Designing a minibinder against a Massarineae EthD domain-containing protein

The target is an EthD domain-containing protein from Massarineae.

Target sequence: MVQALICLFSKRDDISFREFRDAMENRFVPLLEKLTGPLFPLTYTRRYIAQDGNDRERHRSGPLGLPSLVVGEADSITWDALVESTFEDDLHLQQFMAFINESEAAEELMECETSFSDSSKLRIIVMENNVSVNKTRGLKTWA

Starting binder sequence: DEIKKQVKKFDEELKKRIKKIEELHKGNDSKRADELRKEVREKYKELKELRKKDGDDPDIQIEIFILQLKIDWLLREFFYEIIQDEKKKKRR

This is the structural model for those sequences.
């Protein structure tokens, strides 16, 4: 039933957005690939929130500058990157989660993650499979 | 049938990991680790209650799956807390 996770990462206040992105792409993702090997997700997609204004490279202490929202209040978004992990099935997802949460893997991953991310703001969301309805005469079961 | 076998397998692995945290908790005085251990026990109790409900209900099955993942994450936080606390003790 569940085939995807959405992870919402928040940048530490004491680094720039560029430093956050570089740490995730150049240190965290390669470490995750190395540690998990064949358990790595089928896809691991990172999406970073576009920064509002012309100061994307400045260092900041304290609250981040406003995200670039088309609709809604900027303070309703408290995260900086969305990561989607997709899996072959629930077993693959469960094996991945169990592995990265084992003491040795967890130690290495947590050390890396806390160096650039505020773990107190981390959100992990399970996604259900989408229900698909094909345009035909009559109801279709799940695809 | 295969799904039932996989669920049973995950439960056995979860029991092993919970038993391990009880062993690791011995001799550890971290207040944070103790809070995490208690939360794991509370959620595992909740998991057992959910398993007593109708196992053919897909909404209950999703709740069970999510609760297992929440417990997995709490165990991760516990292990990390124990490891960090042990590192501080060795430096002294």
């Amino acid at each position: 039933m569940v085939q995807a996770l959405i992870c919402l990462f928040s940048k530490r206040d004491d680094i720039s957005f560029r430093e956050f992105r570089d740490a995730m792409e150049n240190r965290f993702v390669p470490l995750l690939e190395k540690l998990t090997g064949p358990l790595f997700p089928l896809t691991y997609t990172r999406r970073y929130i576009a920064q509002d204004g012309n100061d994307r490279e400045r260092h900041r202490s304290g609250p981040l500058g406003l995200p670039s929202l088309v609709v809604g209040e900027a303070d309703s978004i408290t995260w900086d990157a969305l990561v989607e992990s997709t899996f072959e099935d629930d077993l693959h997802l469960q094996q991945f989660m169990a592995f990265i949460n084992e003491s040795e893997a967890a130690e290495e991953l947590m050390e890396c993650e806390t160096s650039f991310s505020d773990s107190s703001k981390l959100r992990i969301i399970v996604m259900e499979n989408n229900v698909s309805v094909n345009k035909t005469r009559g109801l279709k079961t799940w695809a | 049938d295969e799904i039932k076998k996989q669920v049973k397998k995950f439960d056995e692995e979860l029991k092993k990991r919970i038993k391990k945290i009880e062993e690791l908790h011995k001799g550890n005085d971290s207040k944070r680790a103790d809070e995490l251990r208690k939360e794991v026990r509370e959620k595992y109790k909740e998991l057992k209650e959910l398993r007593k409900k109708d196992g053919d209900d897909p909404d209950i099955q999703i709740e069970i799956f999510i609760l297992q993942l929440k417990i997995d994450w709490l165990l991760r936080e516990f292990f990390y807390e124990i490891i960090q606390d042990e590192k501080k003790k060795k430096r002294r």

Every structure and outcome here is computed rather than measured, so each effect on binding is at best an informed guess.

What happens with L69W and W73I, in the binder's third helix? The mutant is disfavored by the calculation. The large aromatic ring moves about one helical turn, but neither the start nor the mutant docks convincingly, so contacts cannot explain the loss. The starting design remains the current lead.

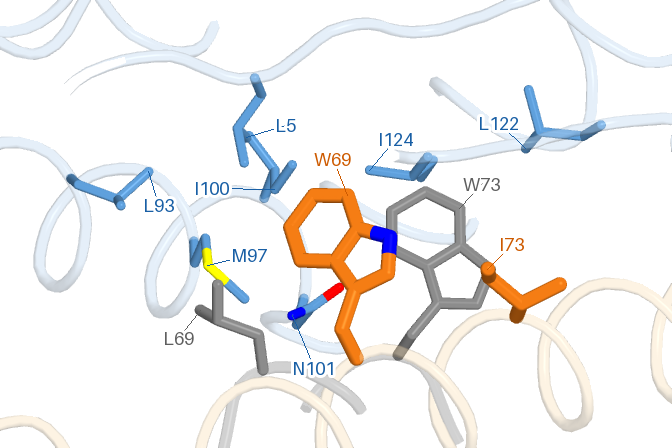
L69W and W73I near target L93, M97 and I124, with old side chains in gray, new ones in orange and target residues in blue. Only one of the repeated predictions is pictured each time, with dashes for its possible hydrogen bonds; the text follows the consensus of the predictions, so the two can differ.

How about Q6K in the first helix, with R76N in the third? This pair comes out behind in the prediction and is dropped. One positive charge is added and another removed, with no reliable placement on the target before or after.

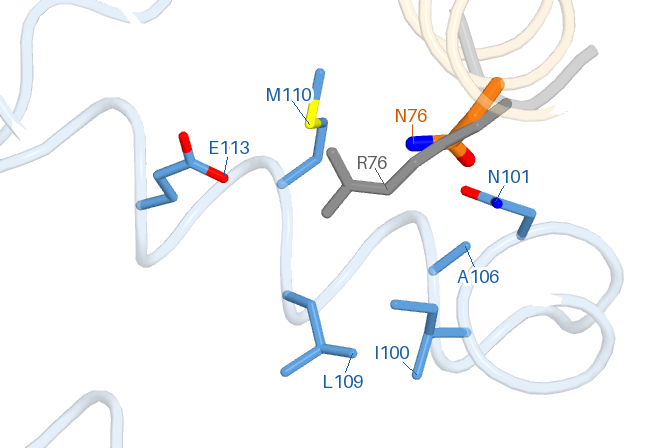
R76N near target N101, M110 and E113.

And Y80F with K87T, toward the end of the third helix? Predicted binding is reduced, so neither stays. The binder gives up a hydroxyl and a long, charged side chain, but its position is still too uncertain to tell which matters.

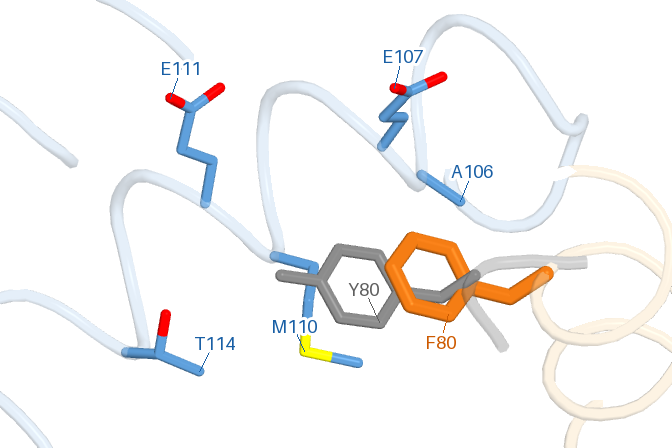
Y80F near target E107, M110 and T114.

What do Q6N and I83L do? Predicted binding is essentially unchanged. A shorter amide and a differently branched hydrocarbon preserve the original chemistry, and the docking stays unresolved. The start is still the current lead.

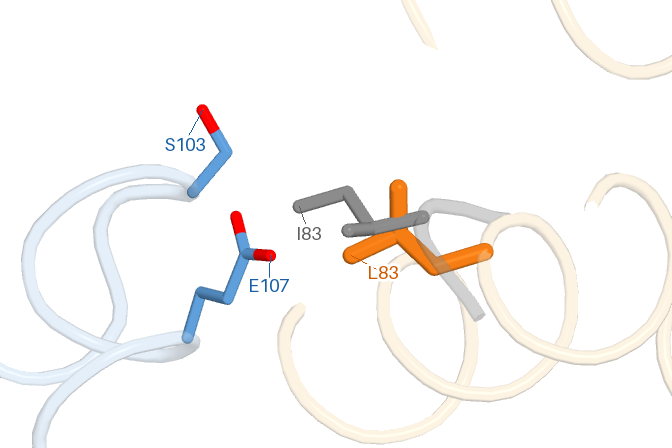
I83L near target S103 and E107.

Suppose the third helix takes F65M and W73M? The mutant is strongly favored by the calculation and becomes the current lead. The binder now has a well-defined placement, with its M65 against the target's helical D90, L93 and Q94, and its M73 against I124 on a target strand. Flexible methionines may fit where rigid rings could not, though the two mutations share the credit.

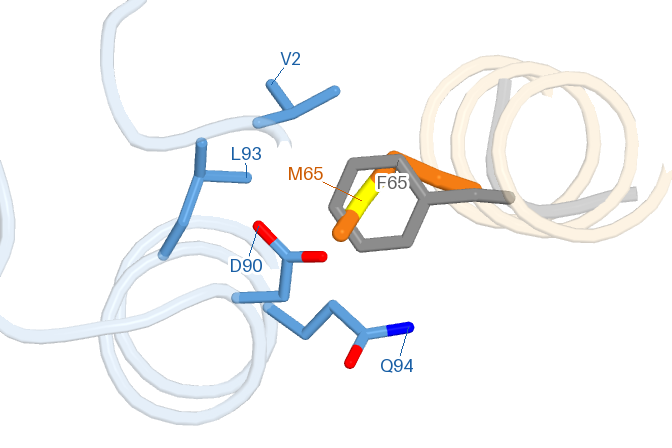
F65M near target D90, L93 and Q94.

What follows from M65R and D72V? Predicted binding is sharply reduced, and the current lead stands. Binder M65 had rested on target D90, L93 and Q94, and binder D72 on target A98 and N101, but the mutant has no dependable placement. A charge beside the target's leucine could be costly, as could valine, which suits helices poorly.

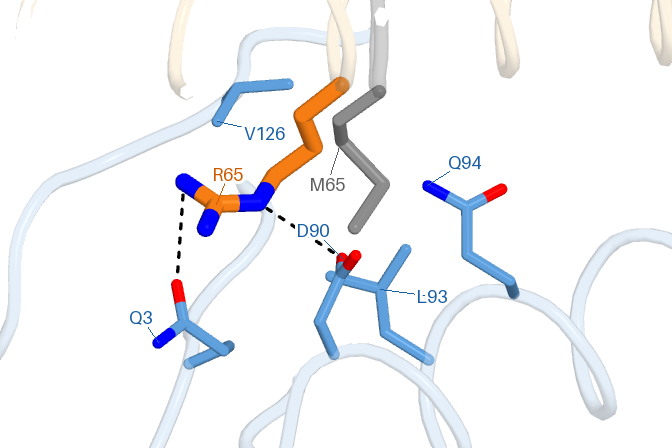
M65R near target D90, L93 and Q94.

Now what about F10L with R76F? The mutant comes out far behind in the prediction and is discarded. In the current lead, F10 covers target Q94, Q95 and A98, while R76 lies along target N101 and M110 and forms a salt bridge with E113. With both replaced, the docking becomes uncertain. Phenylalanine cannot make that salt bridge, a plausible cause that this pair does not isolate.

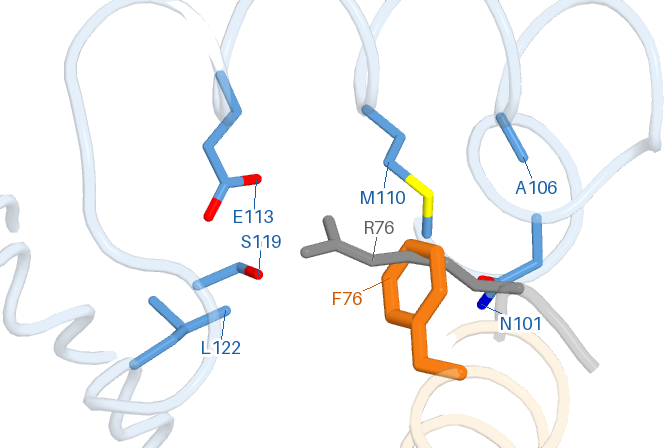
R76F near target N101, M110 and E113.

What if the third helix carries D72S and L75V? The calculation heavily disfavors them, and neither is kept. Where D72 met target A98 and N101, serine only grazes N101, and valine loses L75's faint touch on that same residue. The binder shifts: its E2 gains target L91 and its Q6 gains Q94 and Q95, but its F10 leaves Q94, its M65 leaves D90, and its K20 loses a hydrogen bond to S103. The shorter side chains may leave the helix too little support.

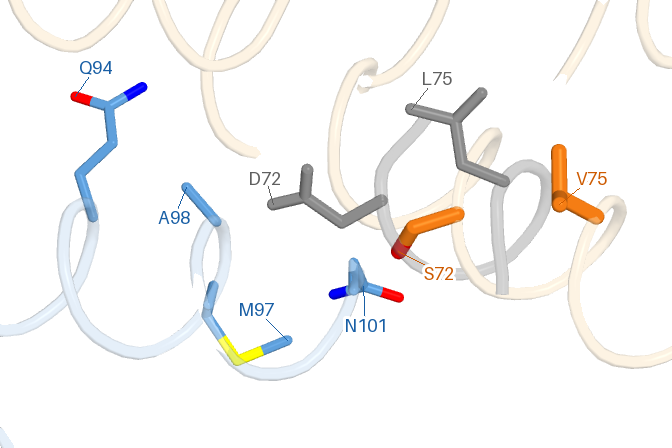
D72S and L75V near target M97, A98 and N101.

How do I66M and Y80S fare? Predicted binding drops steeply, leaving the current lead in place. Binder I66 had leaned on V126 in a target strand, and binder Y80 on M110 in a target helix. The mutant no longer settles anywhere with confidence. Serine is probably too small to cover that methionine, although I66M may contribute too.

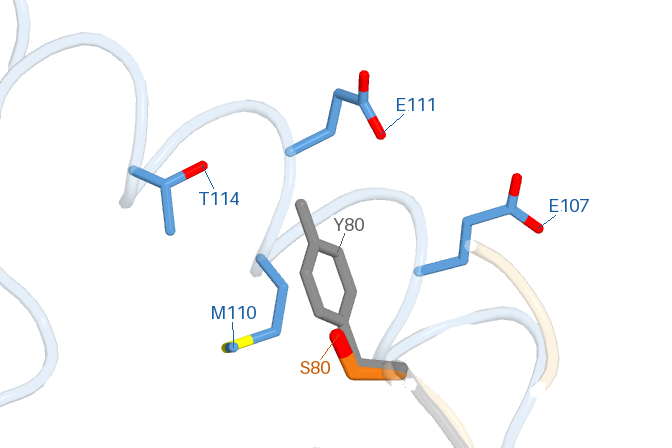
Y80S, laid onto the earlier design's pose, near target E107, M110 and T114.

Where do R17E and D72Y take us? They come out far behind in the prediction, and the mutant is set aside. In the first helix, R17 had lain against target A98; its replacement puts a negative charge near E102 in a target loop. Binder Y72 retains the aspartate's contact with A98 but not with N101, and binder K87 loses its salt bridge to target E107. Repulsion from E102 is a likely culprit.

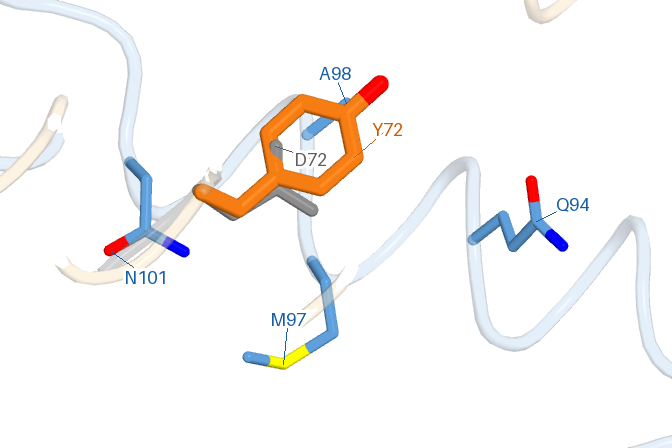
D72Y near target M97, A98 and N101.

What comes of F10S and K87H? The calculation disfavors the pair, so it is not retained. F10 had spanned target Q94, Q95 and A98, whereas serine just brushes Q94. K87 had formed salt bridges with target E107 and E111, whereas histidine, shorter and mostly uncharged, scarcely reaches E107. Either loss could account for the result.

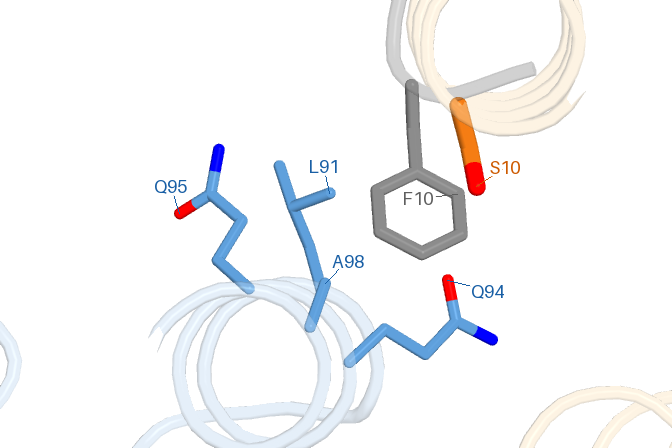
F10S near target Q94, Q95 and A98.

What about V7I, R37F, L67V and I83A, spread over all three helices? This mutant comes out ahead in the prediction, and all four mutations enter the current lead. Binder I7 makes a light new contact with target L91, and binder A83 sits against target E107 just as isoleucine did. Positions 37 and 67 have no lasting contact either way. These small differences do not clearly explain the gain.

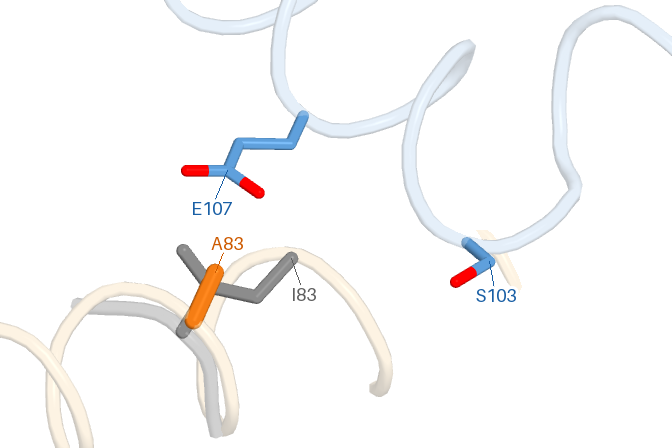
I83A near target S103 and E107.

Suppose the first helix takes I3Y and F10L? Predicted binding is improved, and both are carried forward. I3 made no lasting contact, but tyrosine lays its ring against target D90 and L91 and hydrogen-bonds to D90. Binder L10 keeps target Q94 and Q95 while giving up A98. Binder R17 trades its contact with A98 for a hydrogen bond to the target's N101 backbone, and binder Q68 loses one to Q94. The tyrosine plausibly drives the gain. Leucine is workable at position 10 here, which casts more suspicion on R76F in the earlier pairing.

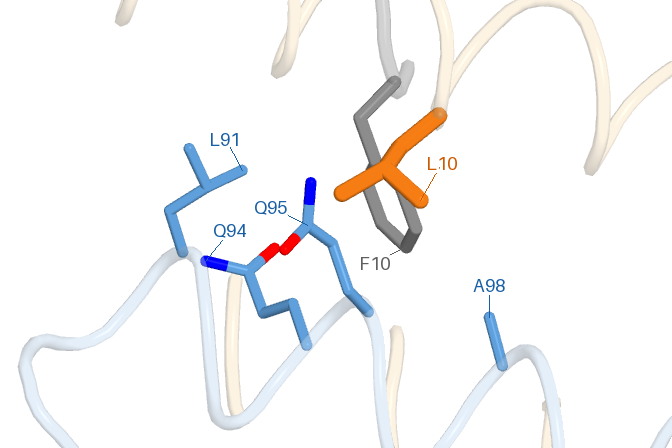
F10L near target Q94, Q95 and A98.

How does that helix respond to Q6W and K20S? The mutant comes out behind in the prediction, and the current lead holds. Tryptophan touches target L91, as glutamine already did, while serine loses K20's hydrogen bond to target S103. Binder D72 gains contact with target A98, but binder Y3 loses its hold on D90 and L91. The bulky tryptophan may crowd out the tyrosine one turn away.

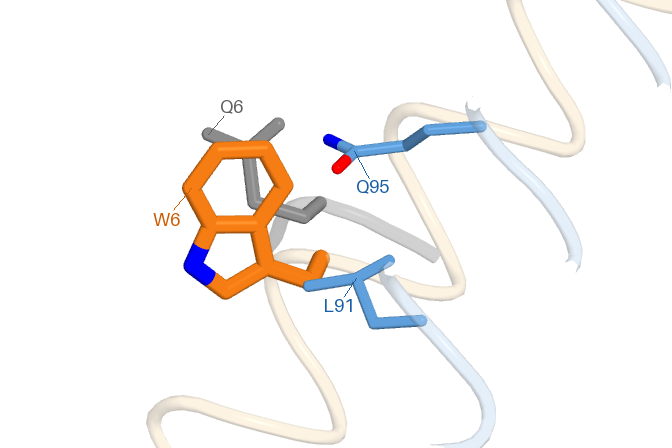
Q6W near target L91 and Q95.

What happens with Q68R and D72Y in the third helix? The pair is favored by the calculation and joins the current lead. Q68 only skimmed target Q94, whereas the longer arginine hydrogen-bonds to it. D72 touched target N101, whereas tyrosine spreads across M97, A98 and N101. Binder M73 also gains M97, and binder R17 moves its hydrogen bond from the N101 backbone to that of A98 while settling against E102. The broad ring seems to suit this partly hydrophobic patch, suggesting that R17E was the trouble earlier, though D72Y is never tested alone.

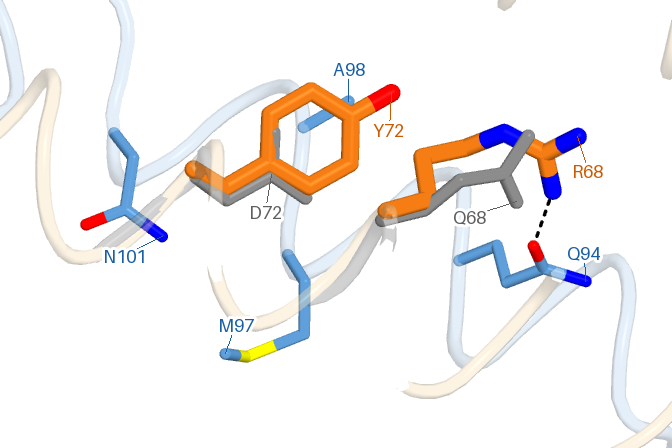
D72Y and Q68R near target Q94, M97, A98 and N101.

And G55P in a binder loop, with E86K in the third helix? Predicted binding stays about level, and neither is adopted. Binder I7 sits more firmly against target L91, but neither mutated position engages the target before or after, which may be why a stiffer loop and a reversed charge matter so little.

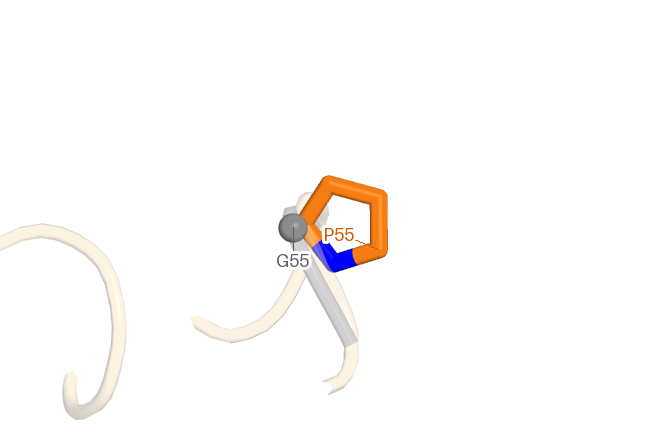
G55P, with no target residue close enough to be drawn.

What do we get from R76K and Y80W? Predicted binding is reduced, so the current lead stays. Lysine keeps target N101 and M110 and adds A106, but lacks arginine's salt bridge to E113. Tryptophan covers target E107, M110 and E111, but lacks tyrosine's hydrogen bond to T114. Binder I7 gains on target L91, while binder K20 parts from S103 and A83 from E107. The added surface apparently does not repay the lost polar bonds.

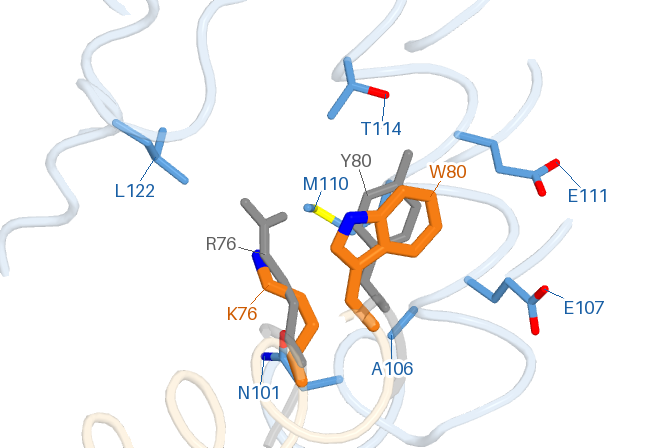
R76K and Y80W near target M110, E111 and T114.

How about E42A in the second helix and K88R in the third? The calculation finds little difference, and the current lead is retained. Neither position holds a contact with the target in either form, consistent with that indifference.

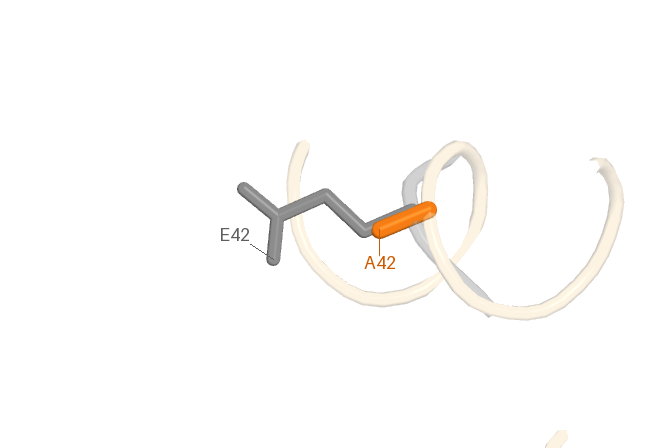
E42A, with no target residue close enough to be drawn.

The best design overall is therefore the one reached with Q68R and D72Y, which also carries I3Y, V7I, F10L, R37F, F65M, L67V, W73M and I83A. It has a confidently modelled interface and comes out far ahead of the start in the prediction.

Final binder sequence: DEYKKQIKKLDEELKKRIKKIEELHKGNDSKRADELFKEVREKYKELKELRKKDGDDPDIQIEIMIVRLKIYMLLREFFYEIAQDEKKKKRR

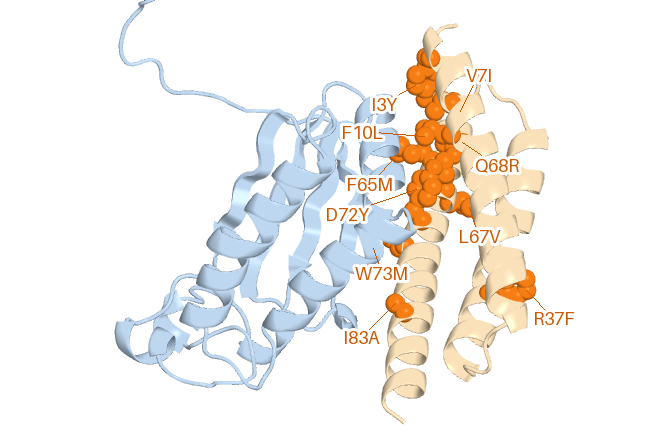
The final complex, with the target pale blue, the binder pale orange and side chains that differ from the start as orange spheres.

So what does this target want from a binder? The predictions favor an interface carried by the first and third helices, though most individual preferences are inferred from combined mutations. On the third, they favor flexible methionines at 65 and 73, facing target Q94 and the hydrophobic M97 and I124, with binder L69 between them against L93 and M97. They also favor arginine at 68 for target Q94 and tyrosine at 72 across M97, A98 and N101. Farther along, the favored arrangement has binder R76 paired with target E113, F79 against E102 and S103, Y80 covering M110 and bonding to T114, and K87 paired with E111. Alanine suffices at 83.

On the first helix, the predictions favor tyrosine at 3 for target D90 and L91, a modest side chain at 6, and leucine or phenylalanine at 10 over Q94 and Q95. Long, positive side chains at 17 and 20 reach the target's A98 backbone, E102 and S103. The calculation disfavors mutants with a negative charge near target E102, a charge at binder position 65, tryptophan at 6, or serine at 10, 20, 72 or 80. It also disfavors those that replace R76 or Y80, even with close chemical relatives.